# A nanobody against a UspA-family universal stress protein

A valine in a β-strand, its backbone open to hydrogen bonding beside an alanine-rich helix, marks this site on a nucleotide-binding universal stress protein (UspA family) from Alphaproteobacteria. Every structure and outcome here is computed, and none comes from a binding measurement.

Target: MYKNILVPVAPDHGAVIGNSMKAARALLAPGGTITVLTVIEAIPSYISQYLPQDQQDRNVAETEAQLAAEFAGQDGVGVLVKVGHAAQTILDVAEEAGHDCVVIASHRPGLQDYFLGSTAARVVRHAQCGVHVLR

Starting nanobody: QVQLVESGGGLVQAGGSLRLSCAASGSSFSSYFMGWYRQAPGKQRELVAAISSSGITVYADSVKGRFTLSRDNAKNTVYLQMNSLKPEDTAVYYCNVNGYTAYWGQGTQVTVSS

Co-folded model of the target and the binder:
Amino acid sequence: MYKNILVPVAPDHGAVIGNSMKAARALLAPGGTITVLTVIEAIPSYISQYLPQDQQDRNVAETEAQLAAEFAGQDGVGVLVKVGHAAQTILDVAEEAGHDCVVIASHRPGLQDYFLGSTAARVVRHAQCGVHVLR
Amino acid sequence: QVQLVESGGGLVQAGGSLRLSCAASGSSFSSYFMGWYRQAPGKQRELVAAISSSGITVYADSVKGRFTLSRDNAKNTVYLQMNSLKPEDTAVYYCNVNGYTAYWGQGTQVTVSS
Repeated sequence: MYKNILVPVAPDHGAVIGNSMKAARALLAPGGTITVLTVIEAIPSYISQYLPQDQQDRNVAETEAQLAAEFAGQDGVGVLVKVGHAAQTILDVAEEAGHDCVVIASHRPGLQDYFLGSTAARVVRHAQCGVHVLR
Repeated sequence: QVQLVESGGGLVQAGGSLRLSCAASGSSFSSYFMGWYRQAPGKQRELVAAISSSGITVYADSVKGRFTLSRDNAKNTVYLQMNSLKPEDTAVYYCNVNGYTAYWGQGTQVTVSS
């Protein structure tokens, strides 16, 4: 099984993450780790000029705190928040941290082309590790 | 492997103060998401205060103005100064360090009597 699993989730994931985590735990080798990743899109520069200078960092911090609370008390489950394009960031994190599997949901509550749909397709096409897609 | 050792909990009367500390062994945590969560009996574990990987401090609304989080990178230690304590602050307080994986402390009990 896998030693280092990446679980990308949308910022508004709701209950969908539960199924991804169940799959990740079933695939995980003893002593393995899971990283939950949320990717936040960058604030466009033409909008950011109207916001406090640290607004993006603040959005990241709040998301980190919420995810950490959601997985509180679960040893070996880390949370990571990155700013960038969803599919490319997932691929970059997987390579950078040496993840040997990405568990990604194809289903997205209320969104056709947001984060998990077209993102899952691109991750499957380009990942250098195992990919487990939840339908 | 990283280990987290929490201390500073105890019994205190309402209006009092406590300072929690969490010492981490292992590598430097200056760029990690770190903080304190608490859990009262029968409730879910909730955020108290955290410092982000970028250095932004986040507080739960219920503790803003009363609690102050600080980090001493030289000692790999995070402190939570808790002032003006209330009975509803009674809980087990857990230290957390987060990144590609997470570490949690064993918890330290804080009890605020009225």

Numbering is sequential along each chain, not by an antibody scheme. The binder's CDR3 loop meets the target's strands at Val79 and Thr35, while CDR1 and CDR2 lie against the target helix around Ala61 and Glu64. All edits are to the binder, and each candidate is compared with the incumbent, the best design so far.

## The flanks of the site

Would swapping the starting design for the Thr57Ile/Ala102Ser candidate improve predicted binding?

Result: Yes, an improvement, and it becomes the incumbent. Ala102 only grazes target Val77 and Gly78, whereas serine hydrogen-bonds to the Val77 backbone. Binder position 57 makes no steady contact either way, though nearby Ser54 gains target Val60. The new bond may help, but neither edit is tested alone.

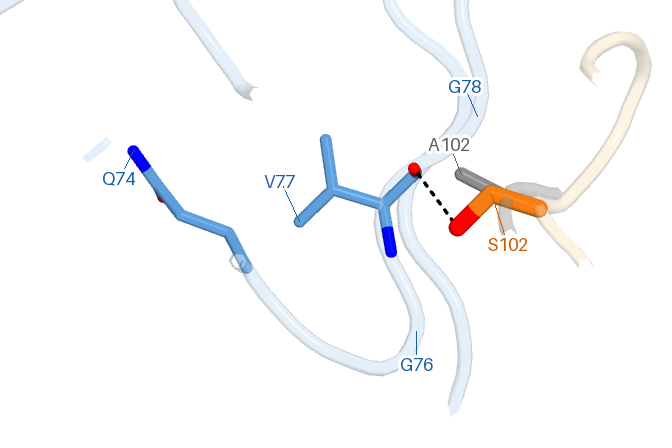
Ala102Ser near target Val77 and Gly78, with the old side chain gray, the new one orange and target residues blue. In every panel, a dashed line is a polar contact in that particular model; only those that persist from model to model count as bonds in the text.

Is predicted binding increased, decreased or unchanged by Ser52Pro with Thr101His?

Result: Sharply decreased. Proline still rests on target Ala61, but histidine only brushes target Thr33, where threonine packs. Binder Ser54 loses target Val60 and its bond to the Asp57 backbone, and binder Asn98 stops packing on target Val79. Proline's rigid ring may distort CDR2.

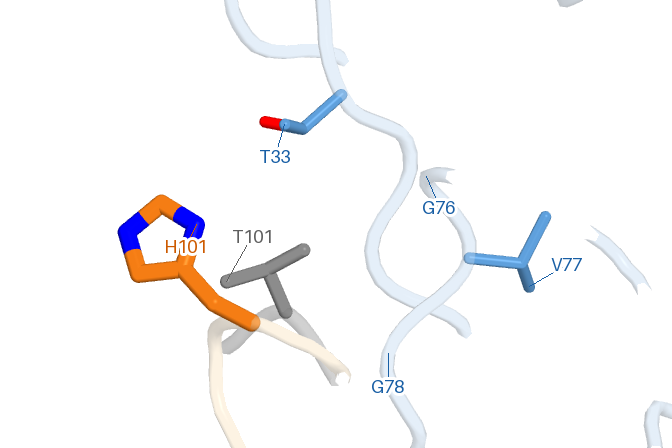
Thr101His near target Thr33 and Gly78.

## CDR3 and the target's strands

Would dropping Asn98Asp/Tyr100Thr from the panel mean missing a better predicted binder?

Result: No, drop it; modelled binding falls steeply, with no reliable placement. In the incumbent, Asn98 hydrogen-bonds to the target's Val79 backbone, and Tyr100 lies on target Leu80 and Ala97. Aspartate lacks asparagine's side-chain hydrogen-bond donor, and threonine offers less nonpolar surface; either could matter.

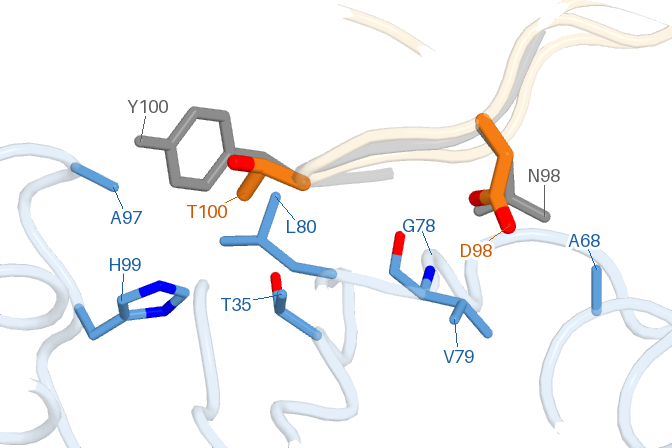
Asn98Asp and Tyr100Thr laid onto the earlier design's pose, near target Thr35, Val79 and Leu80.

Would replacing the incumbent with Phe33Glu/Gly99Asn improve predicted binding?

Result: No, a large setback, leaving no trustworthy complex. Binder Phe33 covers target Glu64, Ala65 and Ala68, so glutamate would put like charges together. Binder Gly99 pairs backbone to backbone with target Val79, where a side chain may not fit.

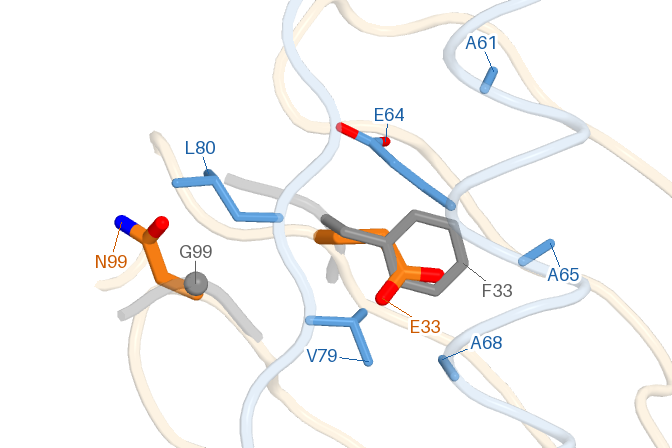
Phe33Glu and Gly99Asn near target Glu64, Ala68 and Val79.

How does Tyr100Val with Thr101Arg affect computed binding?

Result: It increases, and both edits carry forward. Valine keeps the backbone bond to target Thr35 and the packing on Ala97, but gives up Leu80. Arginine packs on target Thr33 as threonine does, while binder Ser102 loses its bond to target Val77. These contacts do not explain the gain, though valine's preference for strand geometry might contribute.

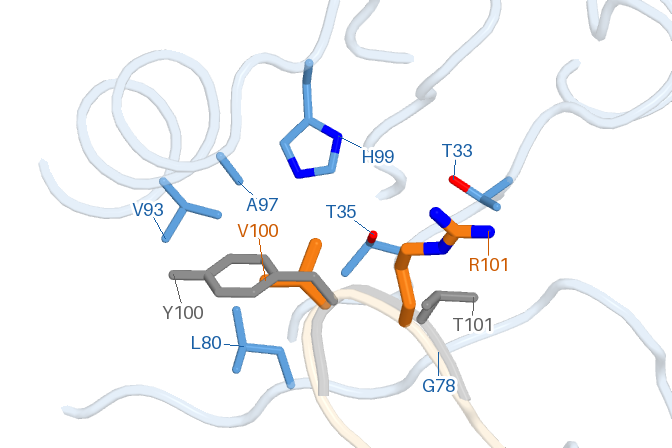
Tyr100Val and Thr101Arg near target Thr33, Thr35 and Ala97.

## CDR2 and the helix

If Ser53Ala/Ser54Lys is set aside, is a better predicted binder lost?

Result: No, it is modelled to bind about the same, so the incumbent stays. Alanine gives up serine's hydrogen bonds to target Glu64. Lysine still touches target Asp57 but loses its backbone bond and the Val60 contact. Binder Val58 gains target Ala61 and Ala65, and binder Arg45 gains target Gly73. The serines' bonds appear replaceable.

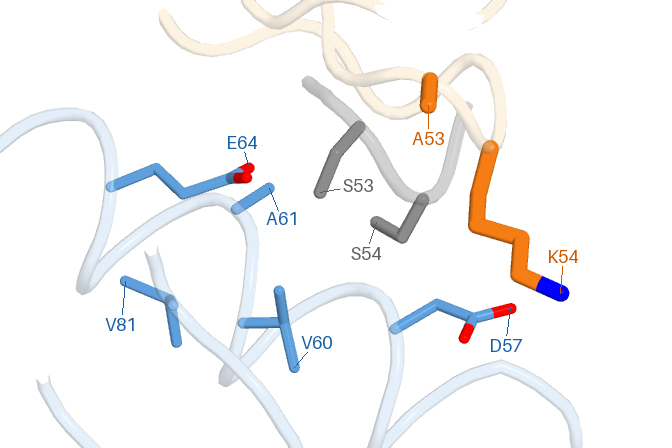
Ser53Ala and Ser54Lys near target Asp57, Val60 and Glu64.

Would Ser52Thr/Ser53Asp improve on the incumbent's predicted binding?

Result: No, a setback. Threonine stays on target Ala61, but aspartate loses target Glu64, and binder Ser54 loses target Val60 and its Asp57 bond. The previous candidate absorbs similar losses, so the likelier causes are repulsion from Glu64 or crowding by threonine's methyl group.

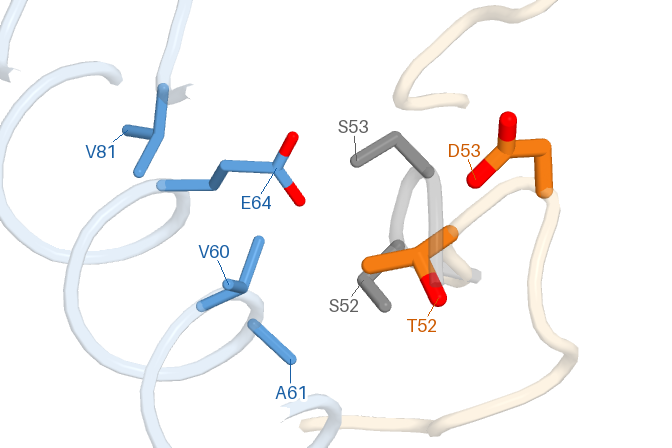
Ser52Thr and Ser53Asp near target Ala61 and Glu64.

## Where strand and helix meet

Does Gly99Ala with Arg101Asn raise, lower or preserve predicted binding?

Result: It lowers it greatly. Alanine loses glycine's backbone bond and merely skims target Val79 and Leu80. Asparagine leaves target Thr33 and only grazes target Asn4. Even a methyl group at binder position 99 may hold the backbones apart.

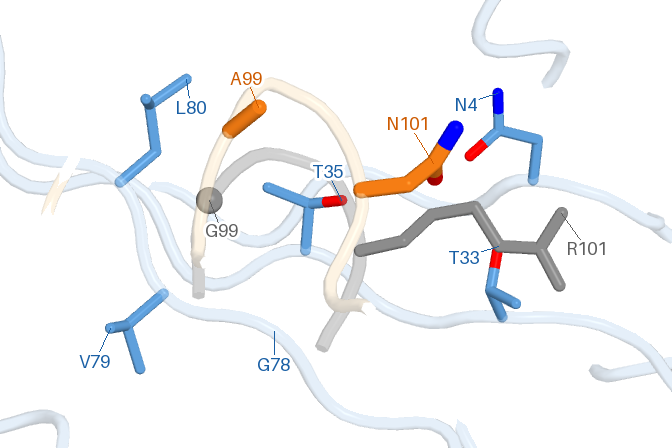
Gly99Ala and Arg101Asn near target Asn4, Thr33 and Val79.

Would discarding Asn98Leu/Val100Asn forfeit a better predicted binder?

Result: No, expected binding declines severely. Leucine packs on target Glu64, Ala68 and Val79, but its side chain cannot replace asparagine's hydrogen bond. Binder Asn100 loses target Thr35 and Ala97. The nanobody shifts, and its Ser53 and Ser54 lose their bonds to the helix. Added packing apparently cannot offset all this.

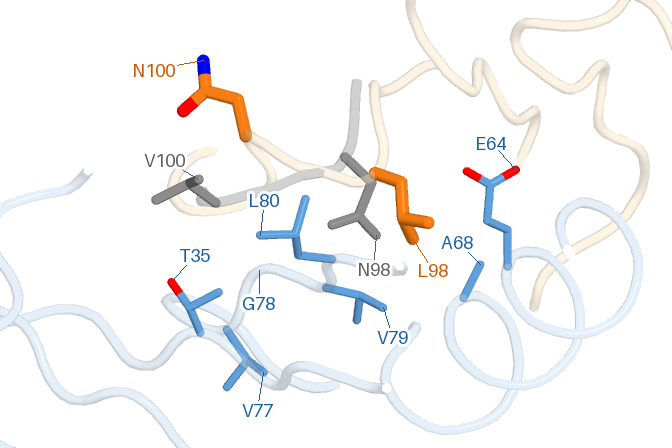
Asn98Leu and Val100Asn near target Thr35, Ala68 and Val79.

Would switching to Ser52Leu/Arg101Tyr strengthen modelled binding?

Result: No, a major setback, with no dependable binding geometry. The incumbent's Ser52 sits against target Ala61 and its Arg101 against target Thr33. Leucine may be too large for the first spot, or a rigid ring may suit the second poorly.

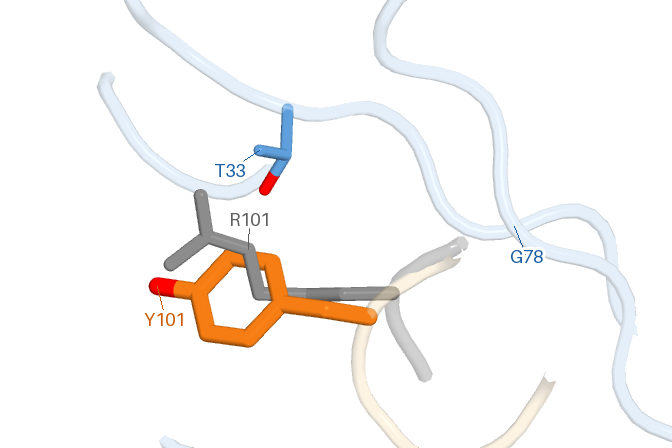
Arg101Tyr laid onto the earlier design's pose, near target Thr33 and Gly78.

Is the predicted effect of Ser52Ile with Gly99Arg an increase, a decrease or no change?

Result: A large decrease, and the nanobody finds no convincing position. Both edits add bulk where small residues approach the target closely, at its Ala61 and Val79, so crowding is plausible at either.

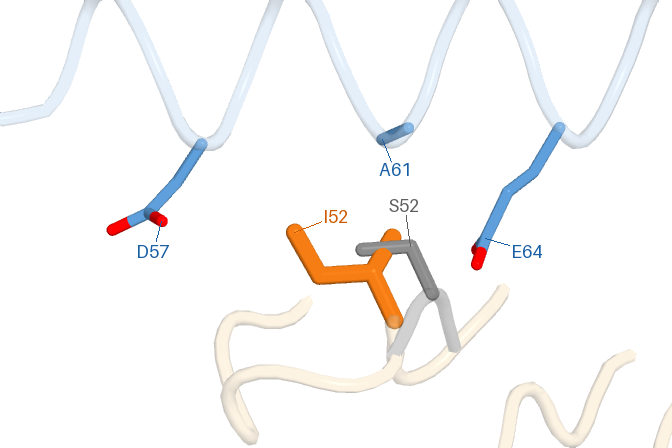
Ser52Ile near target Asp57, Ala61 and Glu64.

Would leaving out Phe33Lys/Val100Asn mean overlooking a better predicted binder?

Result: No, computed binding is far weaker. Lysine forms a salt bridge with target Glu64 but abandons Ala65 and Ala68. Asparagine scarcely reaches target Thr35 and loses Ala97. The nanobody moves, its Tyr37 sliding from target Ala72 to Ala65 and Ala69. The salt bridge does not rescue this pair of edits.

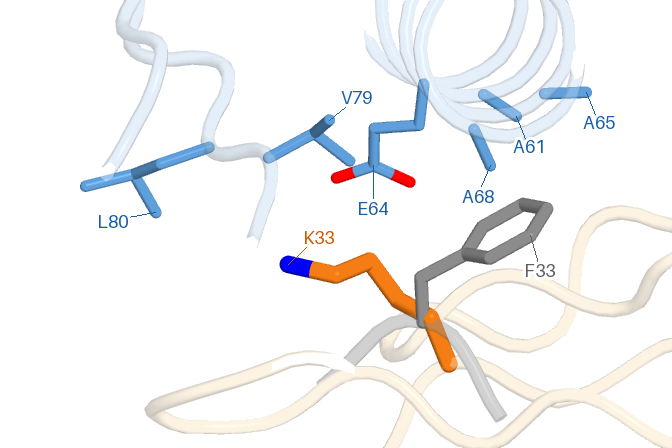
Phe33Lys near target Glu64, Ala65 and Ala68.

Would trading the incumbent for Ile56His/Gly99Tyr improve predicted binding?

Result: No, a severe setback, without a credible complex. Binder Ile56 packs on target Asp57, Arg58 and Ala61, a fit that polar histidine may not reproduce. Tyrosine could also obstruct the backbone pairing with target Val79, so histidine's own effect is unknown.

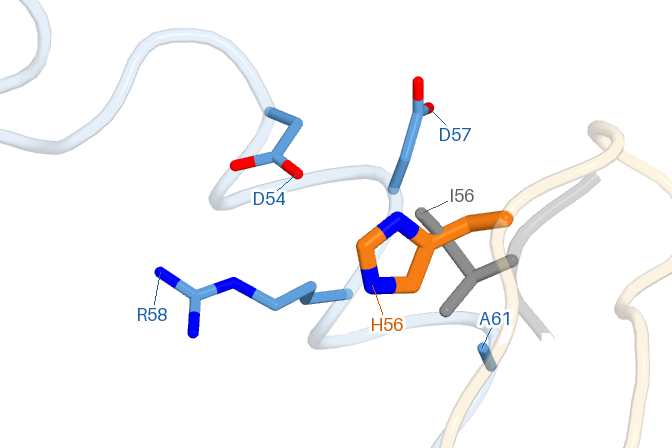
Ile56His near target Asp57, Arg58 and Ala61.

Does predicted binding rise, fall or hold with Gly99Ser and Arg101Leu?

Result: It falls. Leucine keeps arginine's packing on target Thr33, but serine loses the backbone bond to target Val79. The nanobody shifts, and its Phe33 leaves target Ala68. The retained Thr33 contact may be why the decline is milder than with Gly99Ala/Arg101Asn.

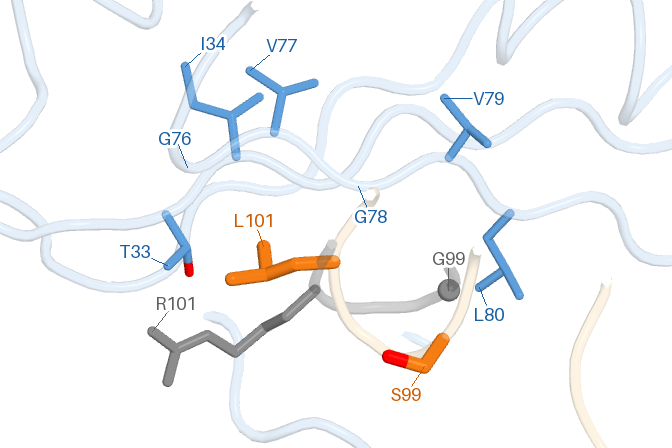
Gly99Ser and Arg101Leu near target Thr33 and Val79.

## CDR1 and its surroundings

Would removing Phe33Trp/Gly99Leu from the panel cost a better predicted binder?

Result: No, modelled binding drops heavily, and no reliable arrangement emerges. Tryptophan enlarges the ring that covers target Glu64, Ala65 and Ala68, while leucine may block the approach to target Val79. Since every candidate replacing Gly99 fares worse, this says little about tryptophan itself.

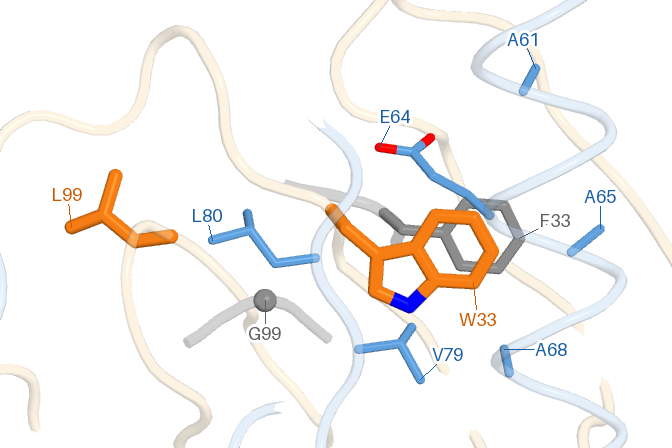
Phe33Trp and Gly99Leu near target Glu64, Ala68 and Val79.

Would exchanging the incumbent for Phe29Leu/Met34Thr improve predicted binding?

Result: Yes, an improvement, and both edits are kept. Neither position steadily touches the target before or after, and binder Ser53 and Ser54 lose their bonds to target Glu64 and Asp57. Contacts do not account for the gain; altered packing beneath CDR1 is one possibility.

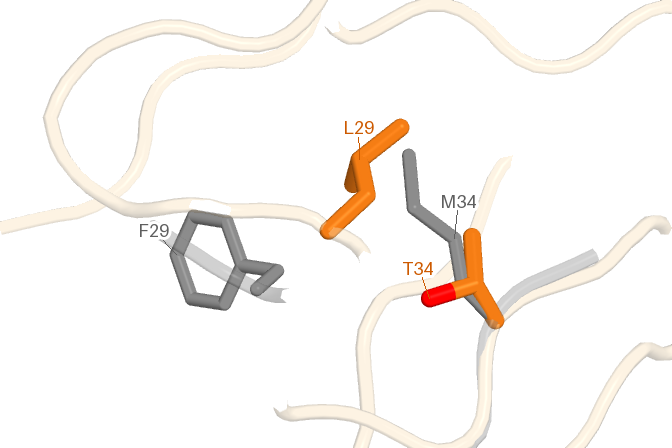
Phe29Leu and Met34Thr, with no target residue close enough to be drawn.

## What this target wants

The best design carries Phe29Leu, Met34Thr, Thr57Ile, Tyr100Val, Thr101Arg and Ala102Ser. It has a confidently modelled interface and is predicted to bind far better than the start.

Final nanobody: QVQLVESGGGLVQAGGSLRLSCAASGSSLSSYFTGWYRQAPGKQRELVAAISSSGIIVYADSVKGRFTLSRDNAKNTVYLQMNSLKPEDTAVYYCNVNGVRSYWGQGTQVTVSS

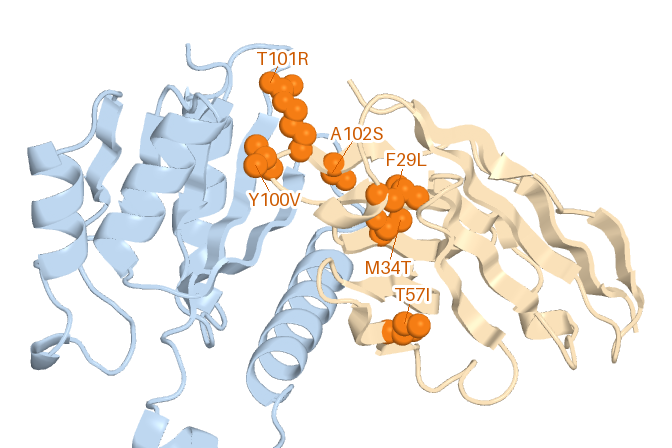
The final complex, with the target pale blue, the binder pale orange and side chains that differ from the start as orange spheres.

Because edits come in pairs, preferences at single positions are inferences. The predictions favor a CDR3 that hydrogen-bonds to the target's strand backbones: Asn98 and side-chain-free Gly99 at target Val79, and a hydrophobic residue such as Val100 at target Thr35 and Ala97.

Along the helix, they favor binder Phe33 over target Glu64, Ala65 and Ala68, a small Ser52 against target Ala61, and aliphatic Ile56 beside it. Binder Tyr37, Leu47, Val58 and Trp104 add packing on the helix-side alanines, while the hydrogen bonds of binder Ser53 and Ser54 look dispensable.

The changes to avoid in the binder, on these predictions, are any side chain at 99, bulk or proline at 52, replacement of Asn98, polar residues at 100, charge at 33, and an acidic residue facing target Glu64.